User: The target is dynein axonemal assembly factor 10 (dnaaf10) from Dictyostelium discoideum: MSALGESNNKQNGKEILHNYVTKKLTSQPYSCQWIPTSCSVVTVGKKTSGGISKGDIKIHQLEFDDTSGDPKLNLVYENEFTNPFRCLSFFKQANQLQQQDNRKFITGDFNGQISEWDSDICDIPIWGVKGAHQGSISAIDAYADNLVVCGGKDGTIKVYDTRIKPNSANDNNGNNSSPISTFEQTNKSNCWSICTNDNNIIAGFENGDLNIYNLKTNSIQSTTKLNGGICSIDSNDRSNILNQFLITTNKSFISIASFNNNNNNNIEFKDYDINKEPNQTIWSGIYSPWNKKDNENIFTIAQGDGSVSMYRDDCKLIDKVLVSDLPILSLDYSKDRKGLLCCISLKKQLSILISPC

The starting binder is a nanobody: EVQLVESGGGLVQAGGSLRLFCAASGLTFSSYSMAWLRQAPGKRREWVALISEGGDTDYADSVKDRFTISRDNAKNTVSLQMNSLKPEDTAIYFCATRHYEVYPDSRYIFELWGQGTQVTVSS

Here is the predicted structure of the unmutated complex.
Amino acid sequence: MSALGESNNKQNGKEILHNYVTKKLTSQPYSCQWIPTSCSVVTVGKKTSGGISKGDIKIHQLEFDDTSGDPKLNLVYENEFTNPFRCLSFFKQANQLQQQDNRKFITGDFNGQISEWDSDICDIPIWGVKGAHQGSISAIDAYADNLVVCGGKDGTIKVYDTRIKPNSANDNNGNNSSPISTFEQTNKSNCWSICTNDNNIIAGFENGDLNIYNLKTNSIQSTTKLNGGICSIDSNDRSNILNQFLITTNKSFISIASFNNNNNNNIEFKDYDINKEPNQTIWSGIYSPWNKKDNENIFTIAQGDGSVSMYRDDCKLIDKVLVSDLPILSLDYSKDRKGLLCCISLKKQLSILISPC
Amino acid sequence: EVQLVESGGGLVQAGGSLRLFCAASGLTFSSYSMAWLRQAPGKRREWVALISEGGDTDYADSVKDRFTISRDNAKNTVSLQMNSLKPEDTAIYFCATRHYEVYPDSRYIFELWGQGTQVTVSS
């Protein structure tokens, strides 16, 4: 039997999407991602005790019992911090499957602070900006070695370079490191989602606005409005994030955006209804890094009904699993072990899933 | 010890009115968003109304313009005024709280719940 339990969960000789192991946590996670070059997962979130809420960082390692071979999630690190964390991002690379030395990640918290952490030593942040946003940070995405883009309640998008140390700036205000770019909106809608590389930012907002910014010209490139709040954005190609990108919403639908060469290179949006019930939140959606052959893109979504579903990019359902009876907030593909996903729920659970792709 | 205690439920005729109360103890009330949720027999718990620490309100579509949520920070209470009641409003009503808004959907993200109070609307 393989370490992933492959033989016990096949139908018609094919692997099915299923829950491999689940662990109940002592705090509420809001985001999870795999640590590069590992079988370990970082979760960030909130721990409330006595009416006081603090942030926490936990690291779990996927291990197997020596006798039974059964999977387990071992807590190998945890610590508490002043501000609860909302979101996290490791630094994404143009080739997501290339072996990476960078094991740093960025957190955004409910009090408008961003922080950078070394996943090997998470006791003290190695970089950060207090007051990056007024109010909570709901969206953060990091690229390459140094690029960080964040957005939140104040409706602004701010771009940072982590090579610029805080408190080293000789500006007249004595502030932390300044953003290298700031984008504002007239309507101040809450920014819920960001996808970035070194050329473009795609940002999604509560009111359904989808904005694409050009980092080279420091300007807005296009605007579009969808009929739902934009919960998450992911691209099929980090070297060219506008090639195809997945948009999830809080109105029971997703949108897949791509260039249409026959329409003067305009971006076309194709909407797909996911649920019969209106107003279902699709919290997160991500492309698989593993299935890039034959122009086929496969993505997975996490929903408010507690389910995780896999689709082809024509939105044909591949498989679906019910992970919890409460919403699934965040999910991530391993870049080191094909078919492994992690996800977290509002039931204080960390789950590892096995998928066919 | 942190507690939320609901009161004010009961039997009422369709078209009538009822006011629910929730008393909070053991927390810094002015720092928390407060909500009412309800659960009819055999159905999922559904969100009804929310009032933020700053007093901003939001309502489920099914109760908009009929229900009003309000808070009294001096008395550590939140209330729900329910007008034009329908048999479909029959449920156990729960008071709940959270400290931080969690986007894109915070309707289900609550740390503390009361025991609930029964509201029955007869036709």
């Amino acid at each position: 039997m393989s370490a992933l339990g492959e033989s016990n969960n096949k139908q018609n000789g094919k692997e099915i999407l299923h829950n491999y192991v689940t662990k109940k946590l002592t705090s509420q996670p809001y985001s999870c991602q795999w640590i590069p070059t590992s079988c370990s997962v970082v979760t960030v979130g909130k721990k409330t005790s006595g009416g006081i809420s603090k942030g926490d960082i936990k690291i779990h390692q996927l291990e197997f019992d020596d006798t039974s071979g059964d999977p387990k999630l071992n807590l190998v690190y945890e610590n508490e911090f002043t501000n609860p964390f909302r979101c996290l991002s490791f630094f994404k690379q143009a080739n997501q499957l290339q072996q990476q030395d960078n094991r740093k990640f960025i957190t955004g918290d409910f009090n408008g602070q961003i922080s950078e952490w070394d996943s090997d030593i998470c006791d003290i942040p190695i970089w950060g900006v207090k007051g990056a946003h007024q109010g909570s940070i709901s969206a953060i995405d990091a690229y390459a070695d140094n690029l960080v883009v964040c957005g939140g309640k104040d409706g602004t998008i701010k771009v940072y370079d982590t090579r610029i140390k805080p408190n080293s700036a000789n500006d007249n205000n004595g502030n932390n490191s300044s953003p290298i770019s700031t984008f504002e909106q007239t309507n101040k809608s809450n920014c819920w989602s960001i996808c970035t590389n070194d050329n473009n930012i795609i940002a999604g907002f509560e009111n359904g606005d989808l904005n694409i910014y050009n980092l080279k010209t420091n300007s807005i490139q296009s605007t579009t409005k969808l009929n739902g709040g934009i919960c998450s954005i992911d691209s099929n190609d980090r070297s060219n994030i506008l090639n195809q990108f997945l948009i999830t919403t809080n109105k029971s639908f997703i949108s897949i955006a791509s260039f249409n060469n026959n329409n003067n290179n305009n971006i076309e949006f194709k909407d797909y209804d996911i649920n019969k019930e209106p107003n279902q939140t699709i919290w997160s959606g991500i492309y698989s890094p593993w299935n890039k052959k034959d122009n086929e893109n496969i993505f997975t979504i996490a929903q408010g009904d507690g389910s995780v579903s896999m689709y082809r990019d024509d939105c044909k359902l591949i498989d679906k699993v019910l992970v919890s009876d409460l919403p699934i907030l965040s999910l991530d593909y391993s870049k080191d072990r094909k078919g492994l996903l992690c996800c977290i729920s509002l039931k204080k659970q960390l789950s590892i899933l096995i998928s066919p792709c | 010890e942190v507690q939320l205690v609901e009161s004010g439920g009961g039997l009422v005729q369709a078209g009538g009115s009822l006011r629910l109360f929730c008393a909070a103890s053991g927390l810094t009330f002015s720092s928390y968003s407060m909500a009412w949720l309800r659960q009819a027999p055999g159905k999922r718990r559904e969100w009804v109304a929310l009032i933020s620490e700053g007093g901003d309100t939001d309502y489920a579509d099914s109760v908009k313009d009929r229900f009003t949520i309000s808070r009294d920070n001096a008395k550590n209470t939140v209330s729900l005024q329910m007008n034009s009641l329908k048999p479909e409003d029959t449920a156990i009503y729960f008071c709940a709280t959270r400290h931080y808004e969690v986007y894109p959907d915070s309707r289900y993200i609550f740390e503390l719940w009361g025991q609930g109070t029964q509201v029955t609307v007869s036709s």

Where does it sit?

Advisor: Mostly on the target's strands and nearby loops, through CDR3. With each chain numbered sequentially, binder Tyr100, Val102, Tyr103, Pro104 and Ile109 cover a largely aromatic surface that includes target Tyr30, Phe110, Trp192 and Trp283. Binder Glu111 forms a salt bridge with target Lys46. All structures and binding effects described here are computed, not measured.

User: What does Pro104Trp do in the first round?

Advisor: It is predicted to weaken binding greatly. In CDR3, the proline nestles against target Trp192, Cys231 and Trp283, whereas the mutant has no reliable placement. A compact, rigid ring probably fits where a bulky indole cannot. The start remains the working design, on which the next mutation is made.

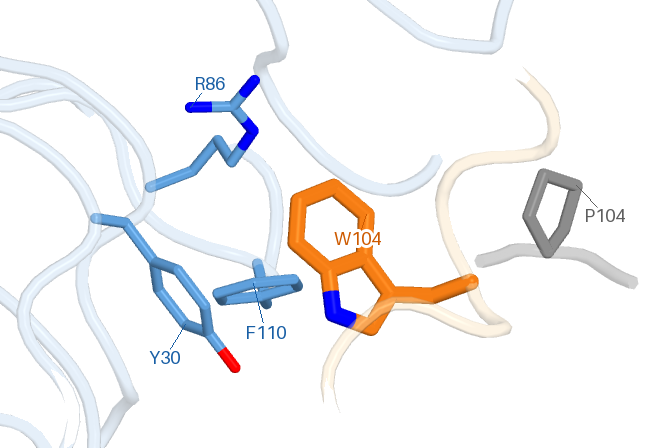
Pro104Trp is shown with target Tyr30, Arg86 and Phe110, the old side chain in gray, the new in orange and the target in blue. Only one of the repeated predictions is pictured each time, with dashes for its possible hydrogen bonds; a bond that most other predictions lack is treated as absent in the text.

User: What about Leu112Tyr?

Advisor: Predicted binding is stronger, and this becomes the working design. Leucine at this CDR3 position has no lasting contact, while tyrosine reaches target Thr48. Binder His99 also gains packing and a hydrogen bond with target Ser53, so the benefit may be partly indirect.

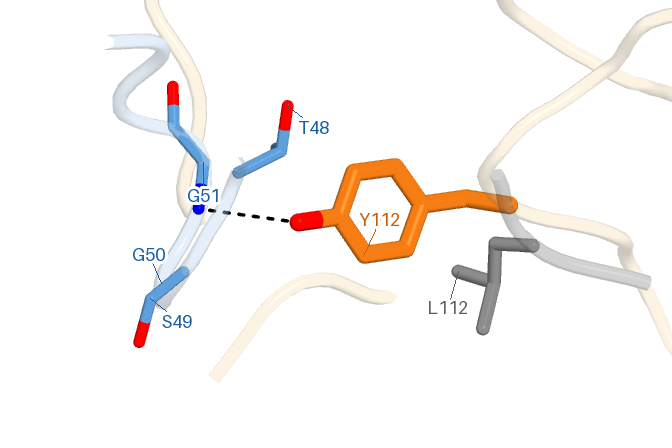
Leu112Tyr is shown with target Thr48, Ser49, Gly50 and Gly51.

User: And Tyr100Phe?

Advisor: It is expected to reduce affinity sharply, so tyrosine stays. Its ring lies against target Pro84 and Phe110, and it hydrogen-bonds to target Asn111. Phenylalanine lacks only the hydroxyl, yet no convincing complex emerges, suggesting that this polar tip matters.

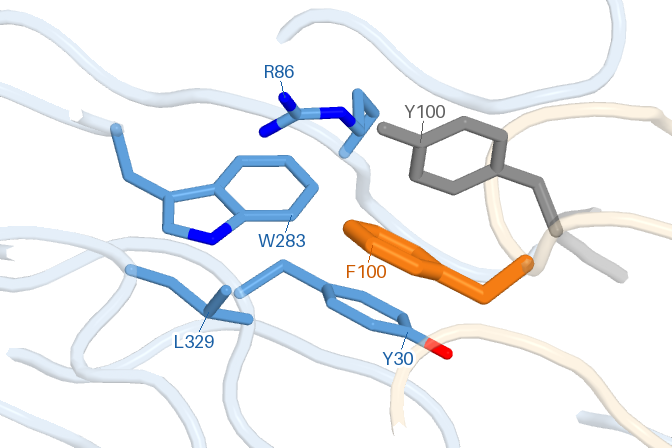
Tyr100Phe is shown with target Tyr30, Arg86, Trp283 and Leu329.

User: How does Glu111Asn fare?

Advisor: It is far inferior by the score and is dropped. Glutamate pairs with target Lys46 and rests against Thr48; with asparagine, the binder's position becomes uncertain. Losing either charge or reach could be responsible.

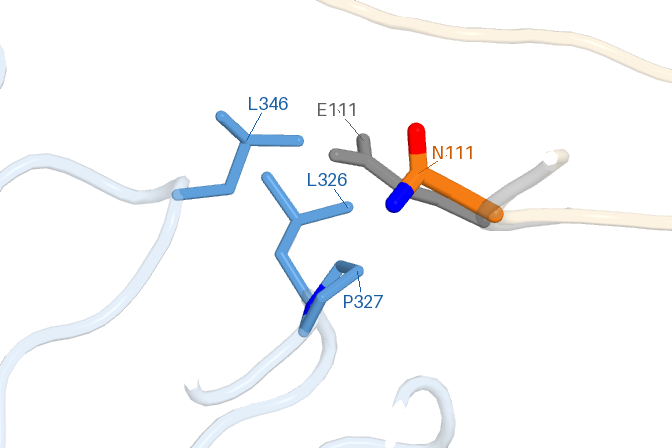
Glu111Asn is shown with target Leu326, Pro327 and Leu346.

User: And Glu111Gln?

Advisor: Predicted binding is again much weaker than the working design's, with no dependable pose. Glutamine keeps glutamate's length but cannot form the salt bridge to target Lys46, which points to charge as the requirement.

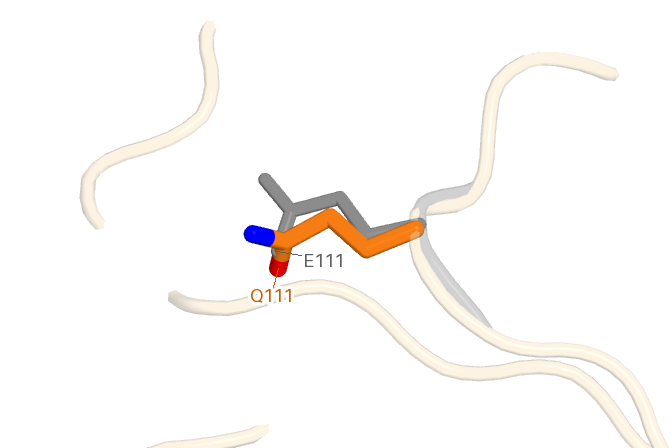
The binder's Glu111Gln mutation is shown in close-up.

User: What about Glu111Asp?

Advisor: This is predicted to strengthen binding, and it joins the working design. Aspartate gives up the contact with target Thr48 but keeps the Lys46 salt bridge. The shorter acid may hold that pairing with less flexibility to lose.

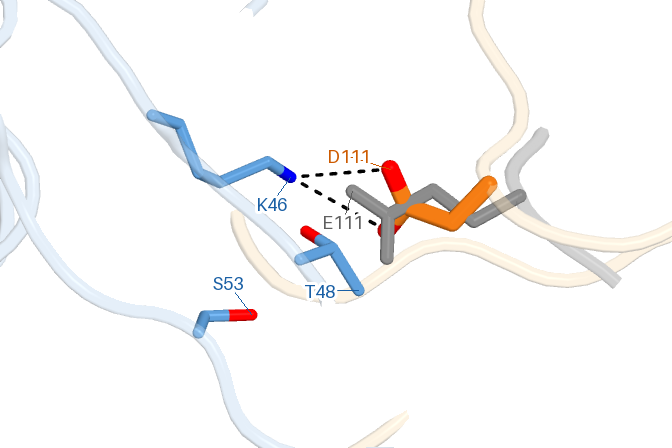
Glu111Asp is shown with target Lys46, Thr48 and Ser53.

User: What happens with His99Asp?

Advisor: Predicted binding is essentially unchanged, so histidine stays. This CDR3 residue touches and hydrogen-bonds to target Ser53, while its backbone bonds to target Lys46. Aspartate keeps the Ser53 bond and meets Lys46 through a salt bridge instead. Elsewhere, binder Arg44 gains a hydrogen bond to the backbone of target Asp305, and binder Tyr103 meets target Lys153, but binder Tyr100 loses its bond to target Asn111. These shifts may cancel.

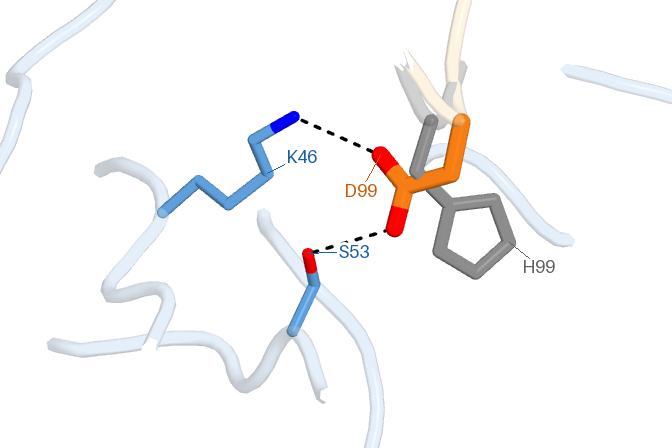
His99Asp is shown with target Lys46 and Ser53.

User: And His99Gln?

Advisor: It is about level by the score and is not kept. Of histidine's contacts, glutamine retains only the hydrogen bond to target Ser53, and binder Tyr100 again loses its bond to target Asn111. Position 99 seems tolerant of polar residues that reach Ser53.

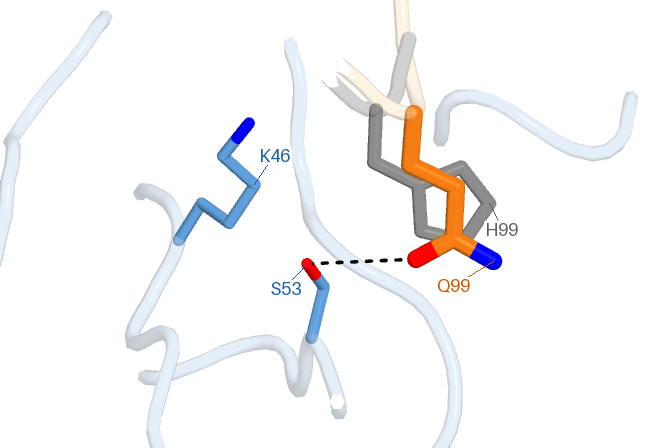
His99Gln is shown with target Lys46 and Ser53.

User: What does Tyr100Asn do?

Advisor: It is predicted to weaken binding severely. The working design's tyrosine contacts target Pro84, Phe110 and Asn111, hydrogen-bonding to the last, whereas asparagine yields no trustworthy arrangement. Polarity without the ring's reach and surface appears insufficient.

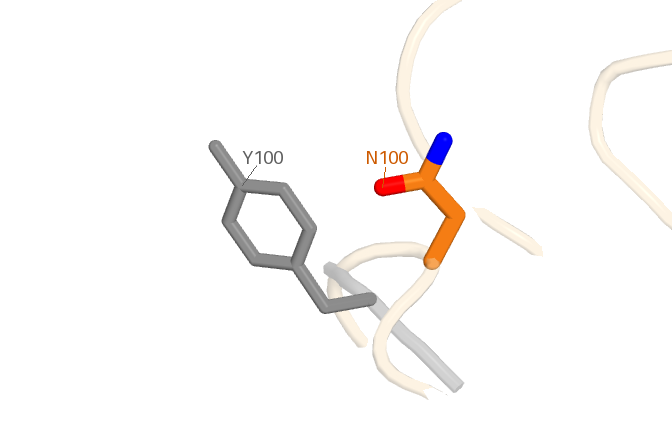
The binder's Tyr100Asn mutation is shown in close-up.

User: How about Tyr103Asp?

Advisor: Expected affinity falls steeply, so tyrosine is retained. It lies against target Asn190 and Trp192, with its backbone hydrogen-bonded to target Arg86. The mutant cannot be placed with confidence, plausibly because a small, charged group is a poor substitute for a ring beside tryptophan.

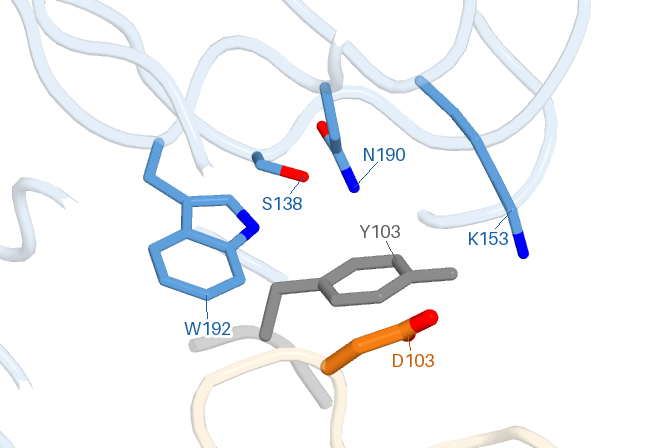
Tyr103Asp is shown with target Ser138, Lys153, Asn190 and Trp192.

User: And His99Glu?

Advisor: It is expected to enhance affinity slightly and enters the working design. Glutamate preserves the hydrogen bonds to target Lys46 and Ser53, though not histidine's packing on Ser53. The contacts do not explain the small gain.

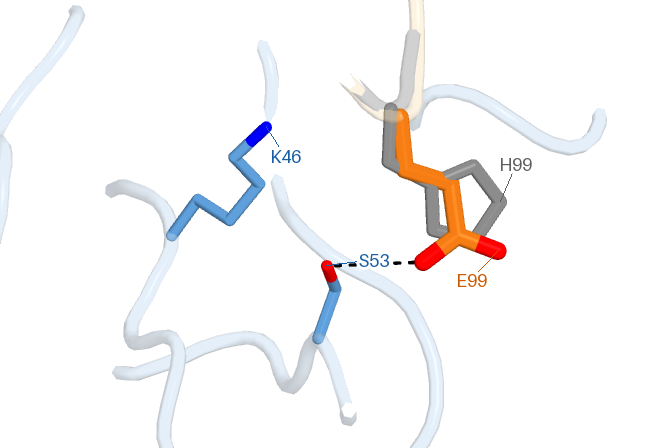
His99Glu is shown with target Lys46 and Ser53.

User: What comes of Ile109Leu?

Advisor: Predicted binding is slightly weaker, so isoleucine stays. Both touch target Leu346, but leucine trades target Trp283 for Gln28 and Tyr30. Isoleucine's branching may suit this hydrophobic patch a little better.

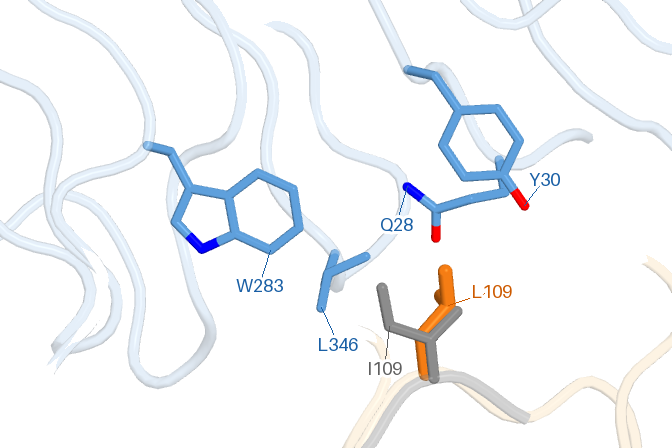
Ile109Leu is shown with target Gln28, Tyr30, Trp283 and Leu346.

User: What about Tyr112Asn?

Advisor: It is inferior by the score and is set aside. In the working design, tyrosine now rests on target Gly51 and hydrogen-bonds to its backbone; asparagine makes no consistent contact. Binder Tyr32, in CDR1, also loses its bond to Gly51, and binder Glu99 its bonds to target Lys46 and Ser53, although binder Glu53 gains a salt bridge with target Lys153. The tyrosine may steady this whole edge of the interface.

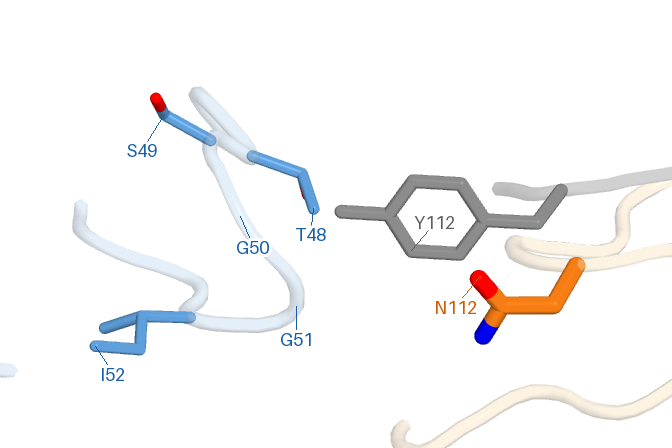
Tyr112Asn is shown with target Thr48, Ser49, Gly50, Gly51 and Ile52.

User: And Asp111Phe?

Advisor: This mutation is expected to reduce affinity greatly, so aspartate remains. Phenylalanine removes the salt bridge to target Lys46, and the binder has no well-defined placement. That fits a need for negative charge, though bulk may also hurt.

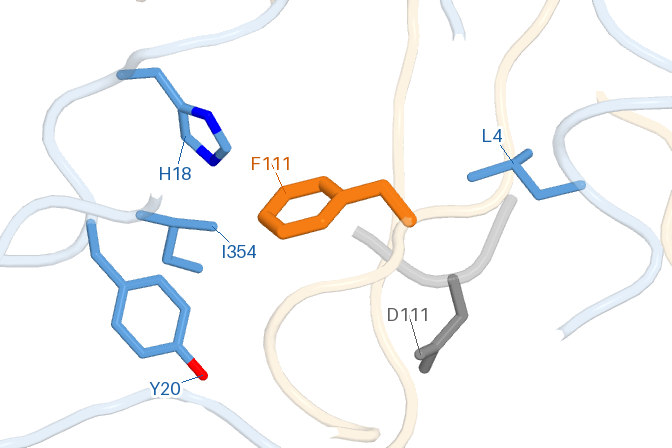
Asp111Phe is shown with target Leu4, His18, Tyr20 and Ile354.

User: Which design ranks highest overall?

Advisor: His99Glu + Glu111Asp + Leu112Tyr, whose predicted binding is far stronger than the start's, with a confidently modelled interface: EVQLVESGGGLVQAGGSLRLFCAASGLTFSSYSMAWLRQAPGKRREWVALISEGGDTDYADSVKDRFTISRDNAKNTVSLQMNSLKPEDTAIYFCATREYEVYPDSRYIFDYWGQGTQVTVSS

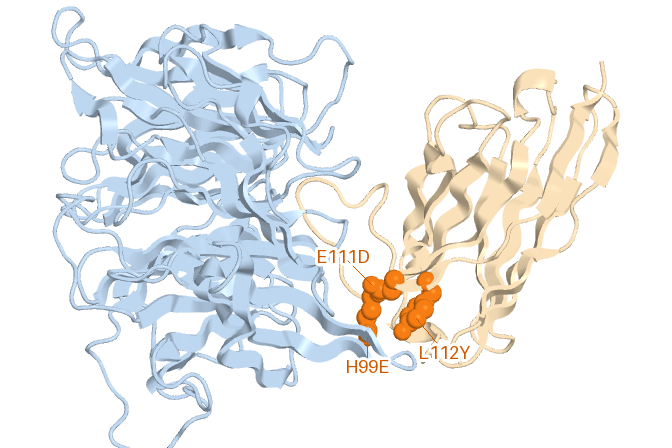
The whole complex shows the target in pale blue and the binder in pale orange, with binder Glu99, Asp111 and Tyr112 as orange spheres.

User: What does this target want from a binder?

Advisor: The predictions favor a CDR3 that fits the target's aromatic surface closely: tyrosine at 100 with both ring and hydroxyl, tyrosine at 103, compact proline at 104 and, more mildly, isoleucine at 109. Binder Val102, Asp105 and Arg107 also make contacts, but no round tests them.

Beside that surface, they favor an acid at binder position 111, preferably aspartate, to pair with target Lys46, and tyrosine at 112 to reach the target's Gly51 loop. Position 99 accepts several polar residues that bond to target Ser53, with glutamate marginally ahead. The changes to avoid are neutralizing 111, putting great bulk at 104, removing the hydroxyl at 100, and exchanging the tyrosines at 100, 103 or 112 for small polar residues.